Interviewer: The target is H-NS/StpA-binding protein 2 from Serratia: MTSTIDYLMTFRKCSSLDSLEKVYDKLNYSLTDDNEMSNMYRAADHRRAELVSGKLFDLGRVPKSLWAQVL

The starting design is an antibody Fv: VH: QVQLVQSGAEVKKPGASVKVSCKAFGYTMHHSNIHWVRQAPGQGLEWVGWIKMFFGKTNYAQKFQGRVTMTRDTSISTAYMELSRLRSDDTAVYYCARMKGNSRKLDIWGQGTMVTVSS VL: DIQMTQSPSSVSASVGDRVTIACRASESISNYLNWYQQRPGKAPQLLIYAASNLQSGVPSRFSGSGSGTDFTLTINSLQPEDFATYYCQQNKNGIYTFGGGTKLEIK

Structure prediction before any mutation:
């Protein structure tokens, strides 16, 4: 099962809300496991907040708020 | 067991507004888009628009631009459609329907909400 | 805007008949076309998506074909429950346009 952290690294390749939306929609269509969909949703929600903030982030650094994700 | 349950029938006067709700059961609503489709008595289906539940982005049919507002509250698994400045030709059954992700198909439909606009 | 024309507007047929319903788009929509069935007094139900794929639970007597501008829904060996109204719907451009519908009546 792909973790929230793994999804976050995937979504961090998206530099705009439009590209994030396209990747999210594709994954959301293909996923069937509720726990994995929850992981993906948390990561997408975090990346959406990063993009909306306009701040520069270290895109390789895992935020502590996502550290509690269980693999 | 997956279903969409809509709010009850509404009777409105011309010039008023109506807000119809659509509550999801048996699935996680923020993973889907909700479409609104209406059907006047004895007539065909007419697409009103959609809302992306996660992003909140909307797209409305040109006919309804400026009169329709679609919103959502993912915490209670509910989508809303509000239509303002009602007129008699807005009398119709209003359906909500689910589109999972980028599937381009409306696979689950609500039961419909009759909105009657009369003097 | 993409316009969708269905024909015929109504058709009478008997149980066991084969019926064909046509749908034409005003411009190419590739395979971005769905078919829906609506029984009297009920919400619509998805039959066919992406022009030719049966939705789960739909009987195999239903089939869809076509691409570009011309599309066909075929019902082989009509059953009593198939007497309903059928709608095509384009979904190419983020806008969802229904055809005018075809009412299938018992002869």
């Amino acid at each position: 099962m792909t973790s929230t952290i793994d999804y976050l690294m995937t979504f961090r390749k998206c530099s705009s809300l439009d590209s994030l939306e396209k990747v999210y929609d594709k994954l959301n269509y293909s996923l069937t496991d509720d726990n994995e969909m929850s992981n993906m949703y948390r990561a997408a929600d975090h990346r959406r907040a990063e993009l909306v903030s306009g701040k520069l982030f270290d895109l390789g650094r895992v935020p502590k708020s996502l550290w509690a994700q269980v693999l | 067991q997956v279903q969409l349950v809509q709010s009850g029938a509404e009777v409105k006067k011309p010039g008023a507004s109506v807000k119809v709700s659509c509550k999801a059961f048996g699935y996680t609503m923020h993973h889907s888009n909700i479409h609104w489709v209406r059907q006047a008595p004895g007539q065909g289906l007419e697409w009103v628009g959609w809302i992306k539940m996660f992003f909140g982005k909307t797209n409305y049919a040109q006919k309804f631009q400026g009169r329709v507002t679609m919103t959502r509250d993912t915490s209670i698994s509910t989508a809303y459609m509000e239509l303002s400045r009602l007129r008699s030709d807005d009398t119709a059954v209003y359906y909500c329907a689910r589109m999972k992700g980028n599937s381009r198909k409306l696979d689950i439909w609500g039961q419909g909400t009759m909105v009657t606009v009369s003097s | 805007d993409i316009q969708m024309t269905q024909s015929p507007s109504s058709v009478s047929a008997s149980v066991g008949d084969r019926v064909t319903i046509a749908c034409r788009a005003s411009e190419s929509i590739s395979n971005y076309l769905n078919w829906y069935q609506q029984r009297p007094g009920k919400a619509p139900q998805l039959l066919i998506y992406a022009a030719s794929n049966l939705q789960s639970g739909v009987p195999s007597r239903f089939s869809g074909s076509g691409s570009g501008t011309d599309f066909t829904l075929t019902i082989n060996s009509l059953q009593p429950e198939d007497f309903a109204t059928y709608y095509c719907q384009q979904n190419k451009n983020g806008i969802y346009t229904f055809g005018g519908g075809t009412k299938l009546e018992i002869k």

How does it sit?

Designer: It rests its heavy-chain loops on a mostly helical surface. HC and LC mark the binder's heavy and light chains, each numbered sequentially. In CDR-H2, HC F54 and F55 lie against target Y24 and its surroundings, while HC K52 forms salt bridges with target E21 and D25. In CDR-H1, HC H30 and H31 both touch target Y41. All structures and binding effects here are computed, not measured.

Interviewer: What does the first trial, HC F55S, do?

Designer: The phenylalanine contacts target L20, E21 and Y24. Predicted binding is about the same, so the start remains the working design. The pose shifts, and serine touches target E21 and hydrogen-bonds to D25, which may offset the lost ring.

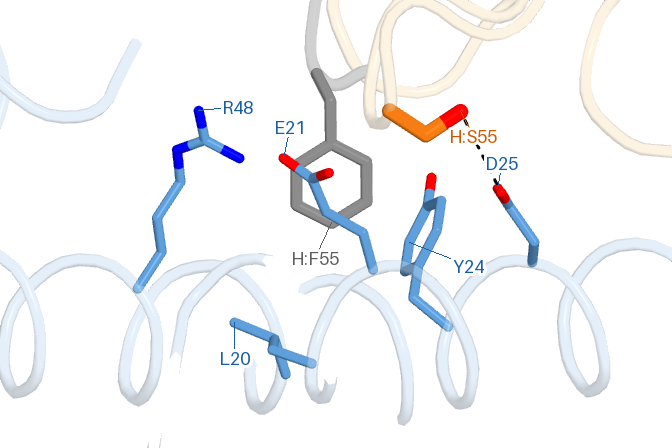
HC F55S near target L20, E21, Y24 and D25, with the old side chain gray, the new one orange and target residues blue. Each close-up shows one of several predicted models, with close polar atoms joined by dashes; the text counts only contacts that most of the models share.

Interviewer: And HC F55K, replacing that same ring?

Designer: That gives a predicted loss. Lysine might seem suited to the nearby acids, but no reliable pose emerges, so contacts cannot explain the result.

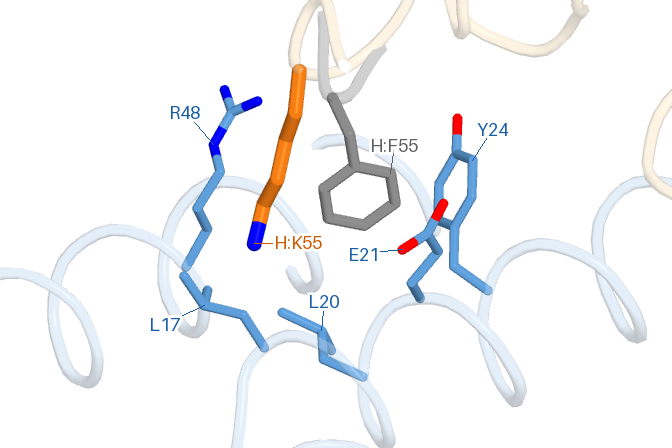
HC F55K laid onto the earlier pose, beside target L20, E21 and Y24.

Interviewer: What about HC H30L?

Designer: The histidine leans on target Y41, and its backbone hydrogen-bonds to Y24. The prediction is essentially unchanged, and histidine stays. Leucine only grazes target D45 in a shifted pose, where HC H31 gains contacts with target Y24 and D45, perhaps compensating.

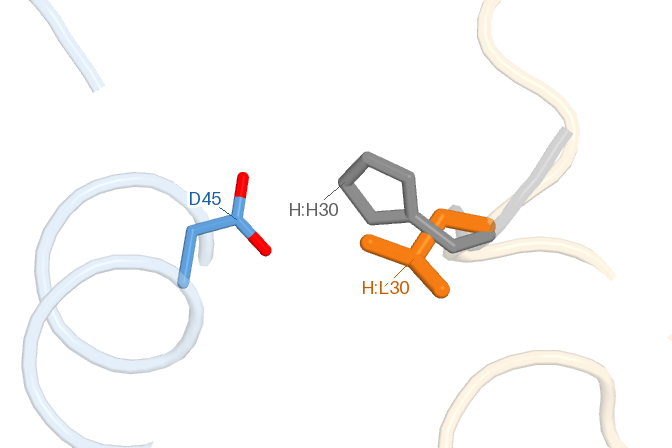
HC H30L beside target D45, with the old binder laid onto the new pose.

Interviewer: How does HC F54P fare?

Designer: This ring sits among target Y24, Y41, A44, D45 and R48, with a backbone hydrogen bond to R48. The mutation is disfavored by the calculation. Its placement is uncertain, but proline removes the broad aromatic surface and may also distort the loop.

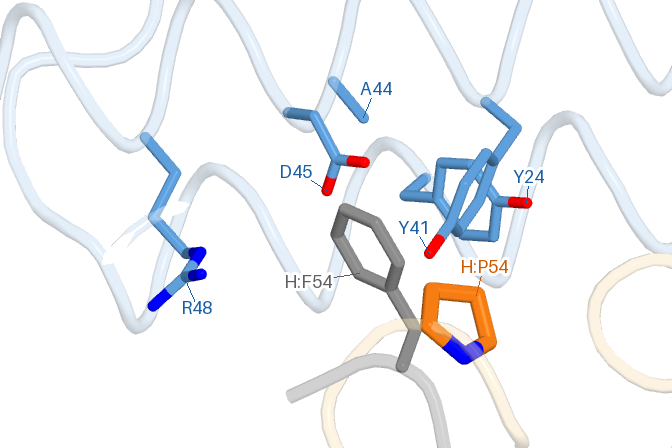
HC F54P with target Y24, Y41, A44, D45 and R48.

Interviewer: What happens in CDR-H3 with HC G101P?

Designer: Glycine scarcely reaches target N28. The mutation brings a large predicted gain and enters the working design. Proline rests against target N28, while HC H30 and H31 both gain hydrogen bonds to target D45. A side chain here probably fills space that glycine leaves empty.

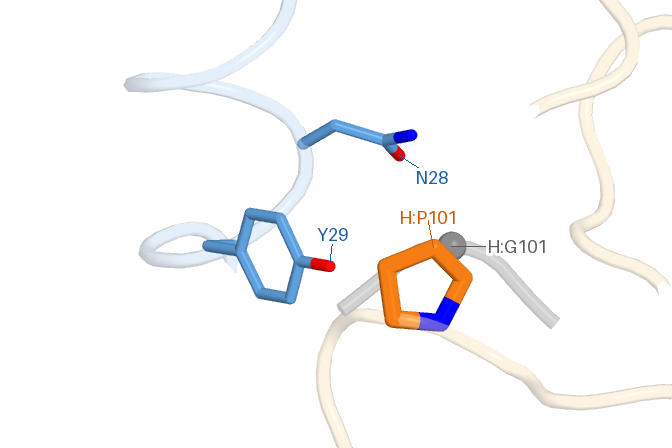
HC G101P near target N28 and Y29, with the old binder laid onto the new pose.

Interviewer: What about HC F54L+P101A?

Designer: HC F54 now contacts target Y24, A44, D45 and R48, and the proline meets target N28. Predicted binding is far weaker, with no dependable pose. Both side chains shrink, which could cost packing, but their effects cannot be separated.

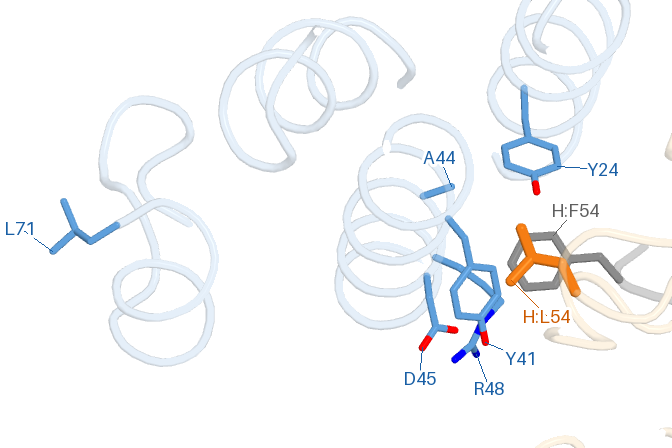
HC F54L among target Y24, A44, D45 and R48.

Interviewer: And HC F54Y+P101L, starting from those same contacts?

Designer: The calculation puts it about level, so the working design stands. Tyrosine keeps the ring's contacts and adds hydrogen bonds to target D45 and the A44 backbone, while leucine touches target Y24 and N28. The pair seems to preserve the fit, though extra hydrogen bonds bring no evident advantage.

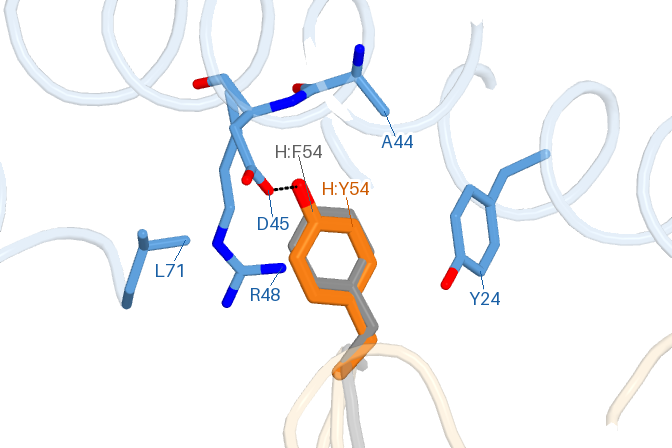
HC F54Y among target Y24, A44, D45 and R48.

Interviewer: What comes of HC F55Y+R104S?

Designer: HC F55 covers target L20, E21 and Y24, while HC R104 in CDR-H3 just brushes target Y29. The predicted loss is large. Tyrosine touches target E21 and bonds to its backbone but leaves L20 and Y24, and serine makes no lasting contact. Lost hydrophobic packing or lost positive charge could be responsible.

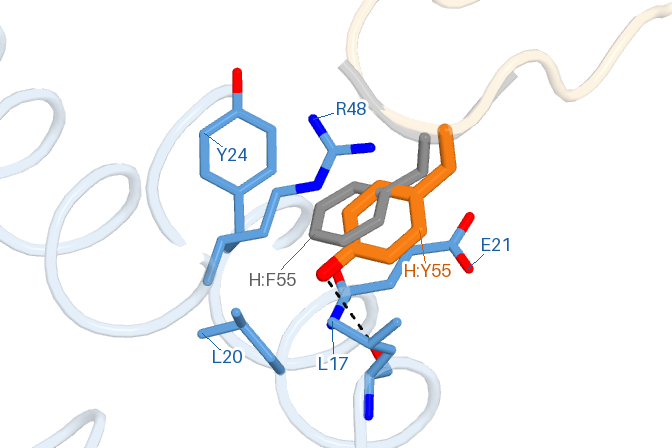
HC F55Y beside target L20, E21 and Y24.

Interviewer: How about HC H30N+K57R?

Designer: The histidine bonds to target D45 and touches L71, while the lysine, in CDR-H2, hardly reaches target E21. This pair is predicted to bind more tightly and is carried forward. Asparagine only skims target D45, but arginine forms salt bridges with target D18 and E21. Its broad charged group plausibly suits those neighboring acids, although neither mutation is tested alone.

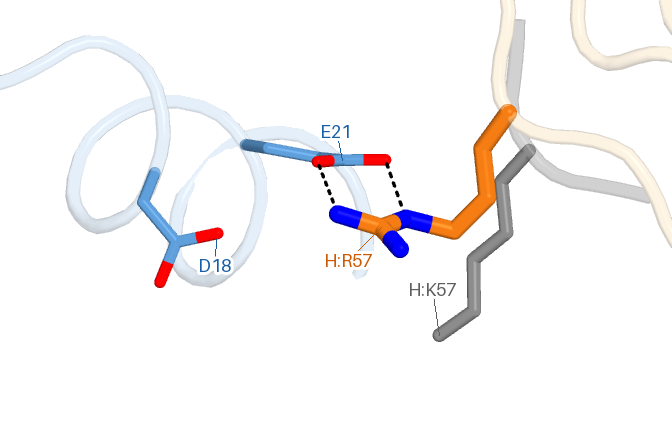
HC K57R with target D18 and E21.

Interviewer: What does HC P101M do?

Designer: Proline at this point lies against target N28 and Y29. Predicted binding hardly moves, and proline is retained. Methionine touches the same residues, suggesting that filling this space matters more than proline's rigidity.

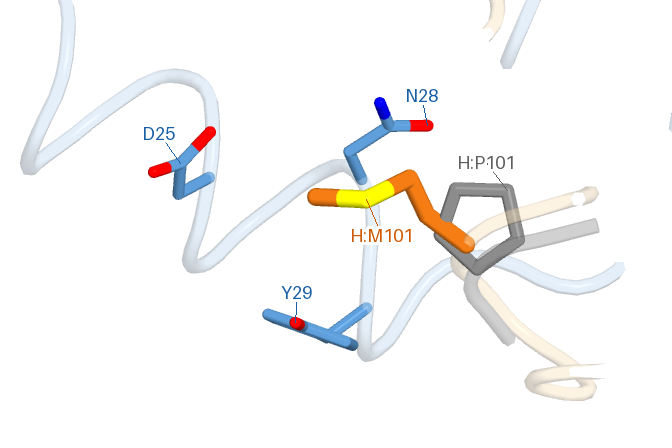
HC P101M near target D25, N28 and Y29.

Interviewer: And HC H31L+F55H?

Designer: HC H31 hydrogen-bonds to target Y24 and D45 and nestles against Y24 and Y41. HC F55 still covers target L20, E21 and Y24. The pair is strongly disfavored by the calculation. In a shifted pose, leucine meets target M37 and Y41, and the new histidine meets target E21 and D25. Leucine's side chain cannot hydrogen-bond, and histidine is more polar than phenylalanine, so either could unsettle the fit.

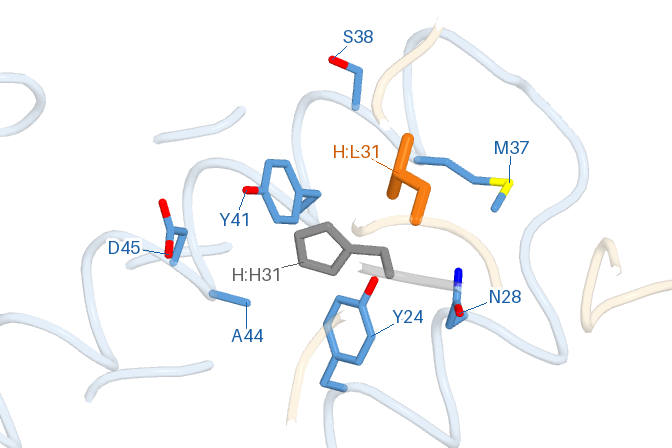
HC H31L with target Y24, N28, M37, Y41 and D45.

Interviewer: What about HC N30Y+F54I?

Designer: The asparagine has only a glancing contact with target D45, whereas the phenylalanine spans target Y24, A44, D45 and R48. The variant is predicted to bind much more weakly. The binder shifts, with tyrosine on target Y41 and isoleucine on Y24 and Y41, and HC H31 loses its bond to target D45. Isoleucine may be a poor substitute for a flat ring, though the bulky tyrosine could contribute.

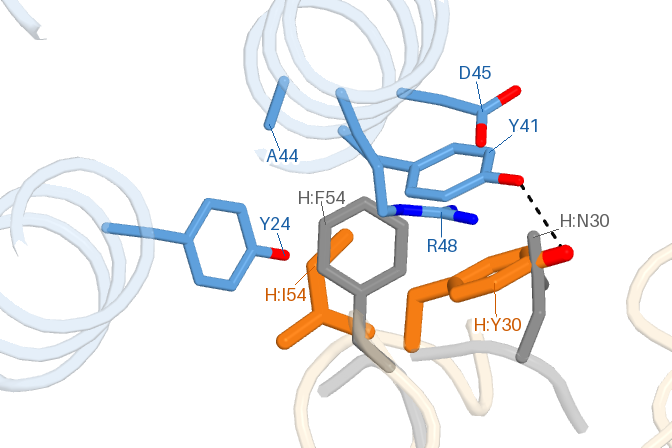
HC N30Y+F54I with target Y24, Y41, A44, D45 and R48.

Interviewer: And HC F54T alone?

Designer: Replacing that same ring on target Y24, A44, D45 and R48 gives a large predicted loss. There is no trustworthy pose to inspect, but threonine is probably too small to cover the patch.

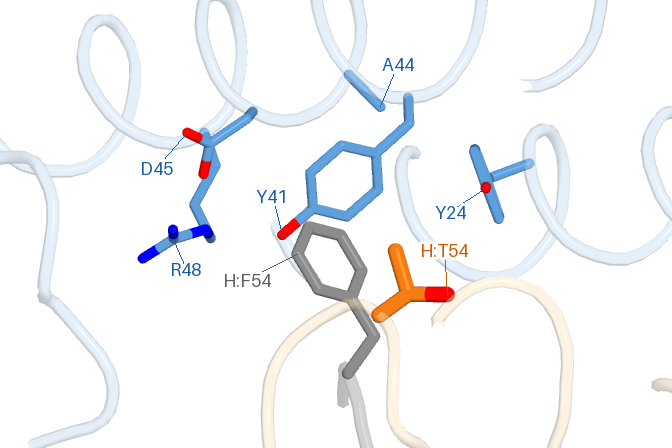
HC F54T among target Y24, Y41, A44, D45 and R48.

Interviewer: How does HC F55S+N102S compare?

Designer: HC F55 contacts target L20, E21 and Y24. HC N102, in CDR-H3, touches target Y29 and hydrogen-bonds to the L31 backbone. Predicted binding is weaker. HC S55 bonds to target E21, while HC S102 makes only faint contacts. Since HC F55S alone is neutral in the starting design, the lost bond to target L31 is a plausible cause, though the background now differs.

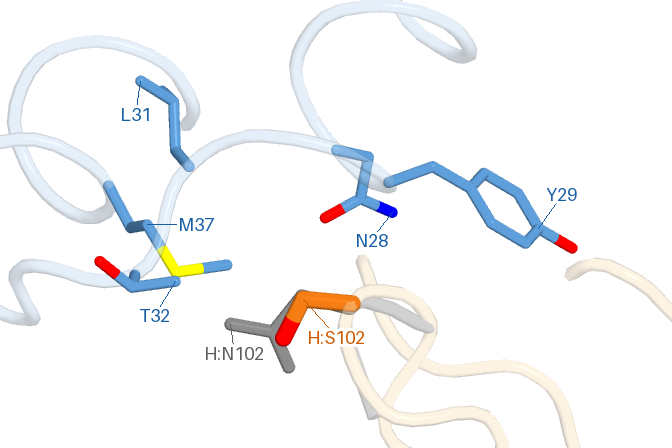
HC N102S near target N28, Y29, L31 and T32.

Interviewer: What happens with HC M99F + LC G94D?

Designer: The methionine in CDR-H3 grazes target Y29, and the glycine in CDR-L3 has no consistent target contact. The pair is favored by the calculation and joins the working design. Phenylalanine settles against target Y29, as does HC R104, while HC N102 loses that contact. HC N30 gains a hydrogen bond to target D45. Aromatic packing is the likelier explanation, since the aspartate finds no stable partner on the target, but an indirect contribution remains possible.

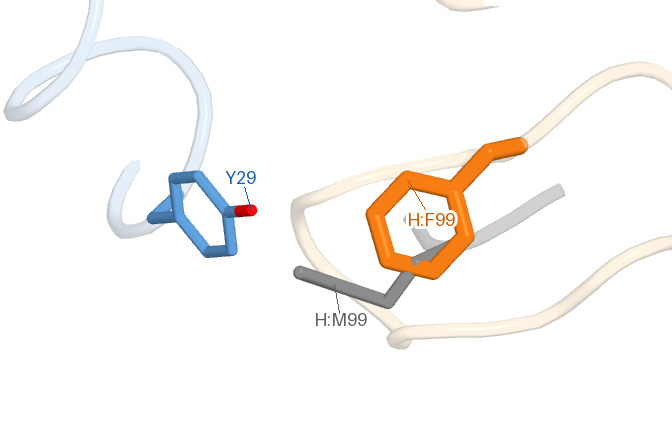
HC M99F beside target Y29.

Interviewer: And HC R57H + LC Y96W?

Designer: The arginine pairs with target D18 and E21, and the CDR-L3 tyrosine lightly touches target Y29. The result is a predicted loss. Histidine hydrogen-bonds to target E21 but forms neither salt bridge, and tryptophan has no persistent contact. A shorter, mostly neutral side chain probably suits those acids less well, although the LC mutation may matter too.

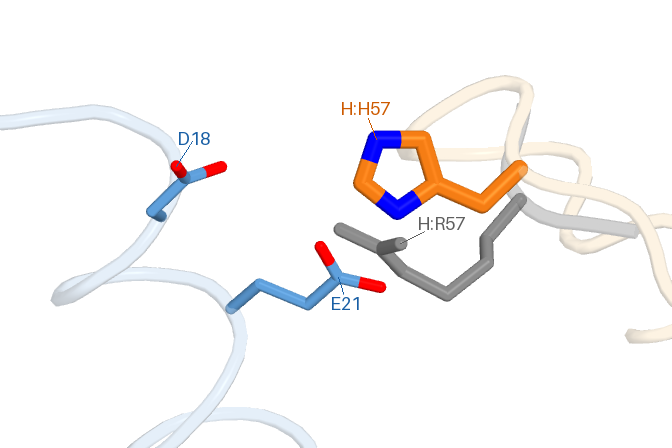
HC R57H with target D18 and E21.

Interviewer: What about HC H31I+F55R?

Designer: The histidine bonds to target Y24 and D45, and the phenylalanine rests on target L20, E21 and Y24. Predicted binding is much weaker. The pose shifts: isoleucine touches target Y24, Y41 and D45 without bonding to D45, and arginine forms a salt bridge with target D18. HC F54 loses target A44, D45 and its bond to R48. The new charge pairing apparently cannot repay that disruption, which either mutation could cause.

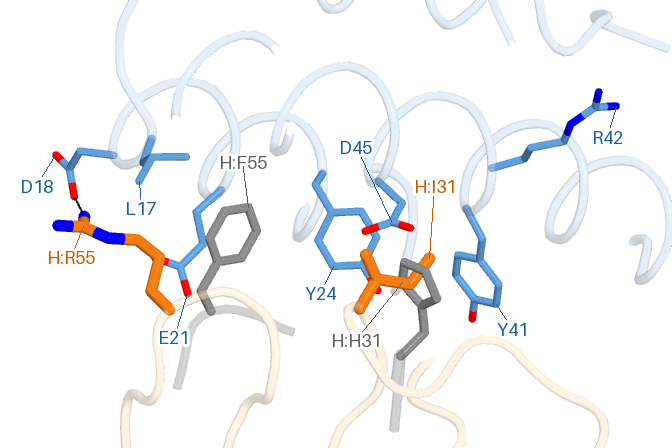
HC H31I+F55R with target D18, E21, Y24, Y41 and D45.

Interviewer: Which design comes out best overall?

Designer: The one carrying HC H30N+K57R+M99F+G101P and LC G94D, which is predicted to bind far more tightly than the start: VH: QVQLVQSGAEVKKPGASVKVSCKAFGYTMNHSNIHWVRQAPGQGLEWVGWIKMFFGRTNYAQKFQGRVTMTRDTSISTAYMELSRLRSDDTAVYYCARFKPNSRKLDIWGQGTMVTVSS VL: DIQMTQSPSSVSASVGDRVTIACRASESISNYLNWYQQRPGKAPQLLIYAASNLQSGVPSRFSGSGSGTDFTLTINSLQPEDFATYYCQQNKNDIYTFGGGTKLEIK

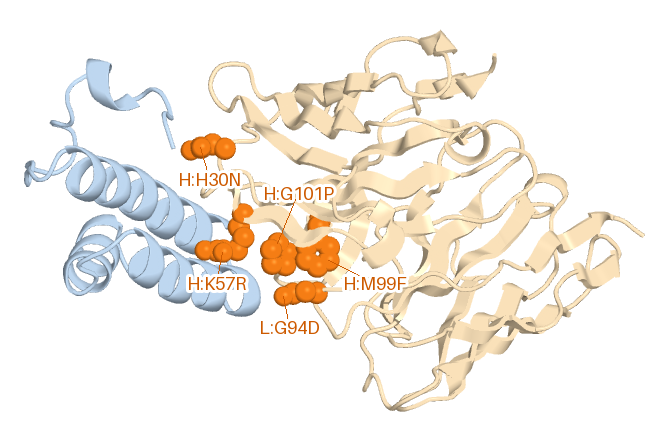
The whole final complex, with the target pale blue, the binder pale orange and side chains that differ from the start as orange spheres.

Interviewer: So what does this target want from a binder?

Designer: The predictions favor an aromatic ring at HC 54, against target Y24, A44, D45 and R48, and a side chain at HC 101 that fills the space by target N28, with proline and methionine about equal.

From paired mutations, and so less certainly, they favor arginine at HC 57 for target D18 and E21, phenylalanine at HC 99 for target Y29, histidine at HC 31 for target Y24 and D45, and asparagine at HC 102 for the target L31 backbone. HC K52 pairs with target D25 but is never varied. HC 30 appears tolerant, and the LC makes little direct contact.

At HC 55, phenylalanine is the safest choice: serine is tolerated in the starting design, but both variants with lysine or arginine there are disfavored. The predictions also argue against non-aromatic residues at HC 54, glycine at HC 101, and probably aliphatic replacements for HC H31.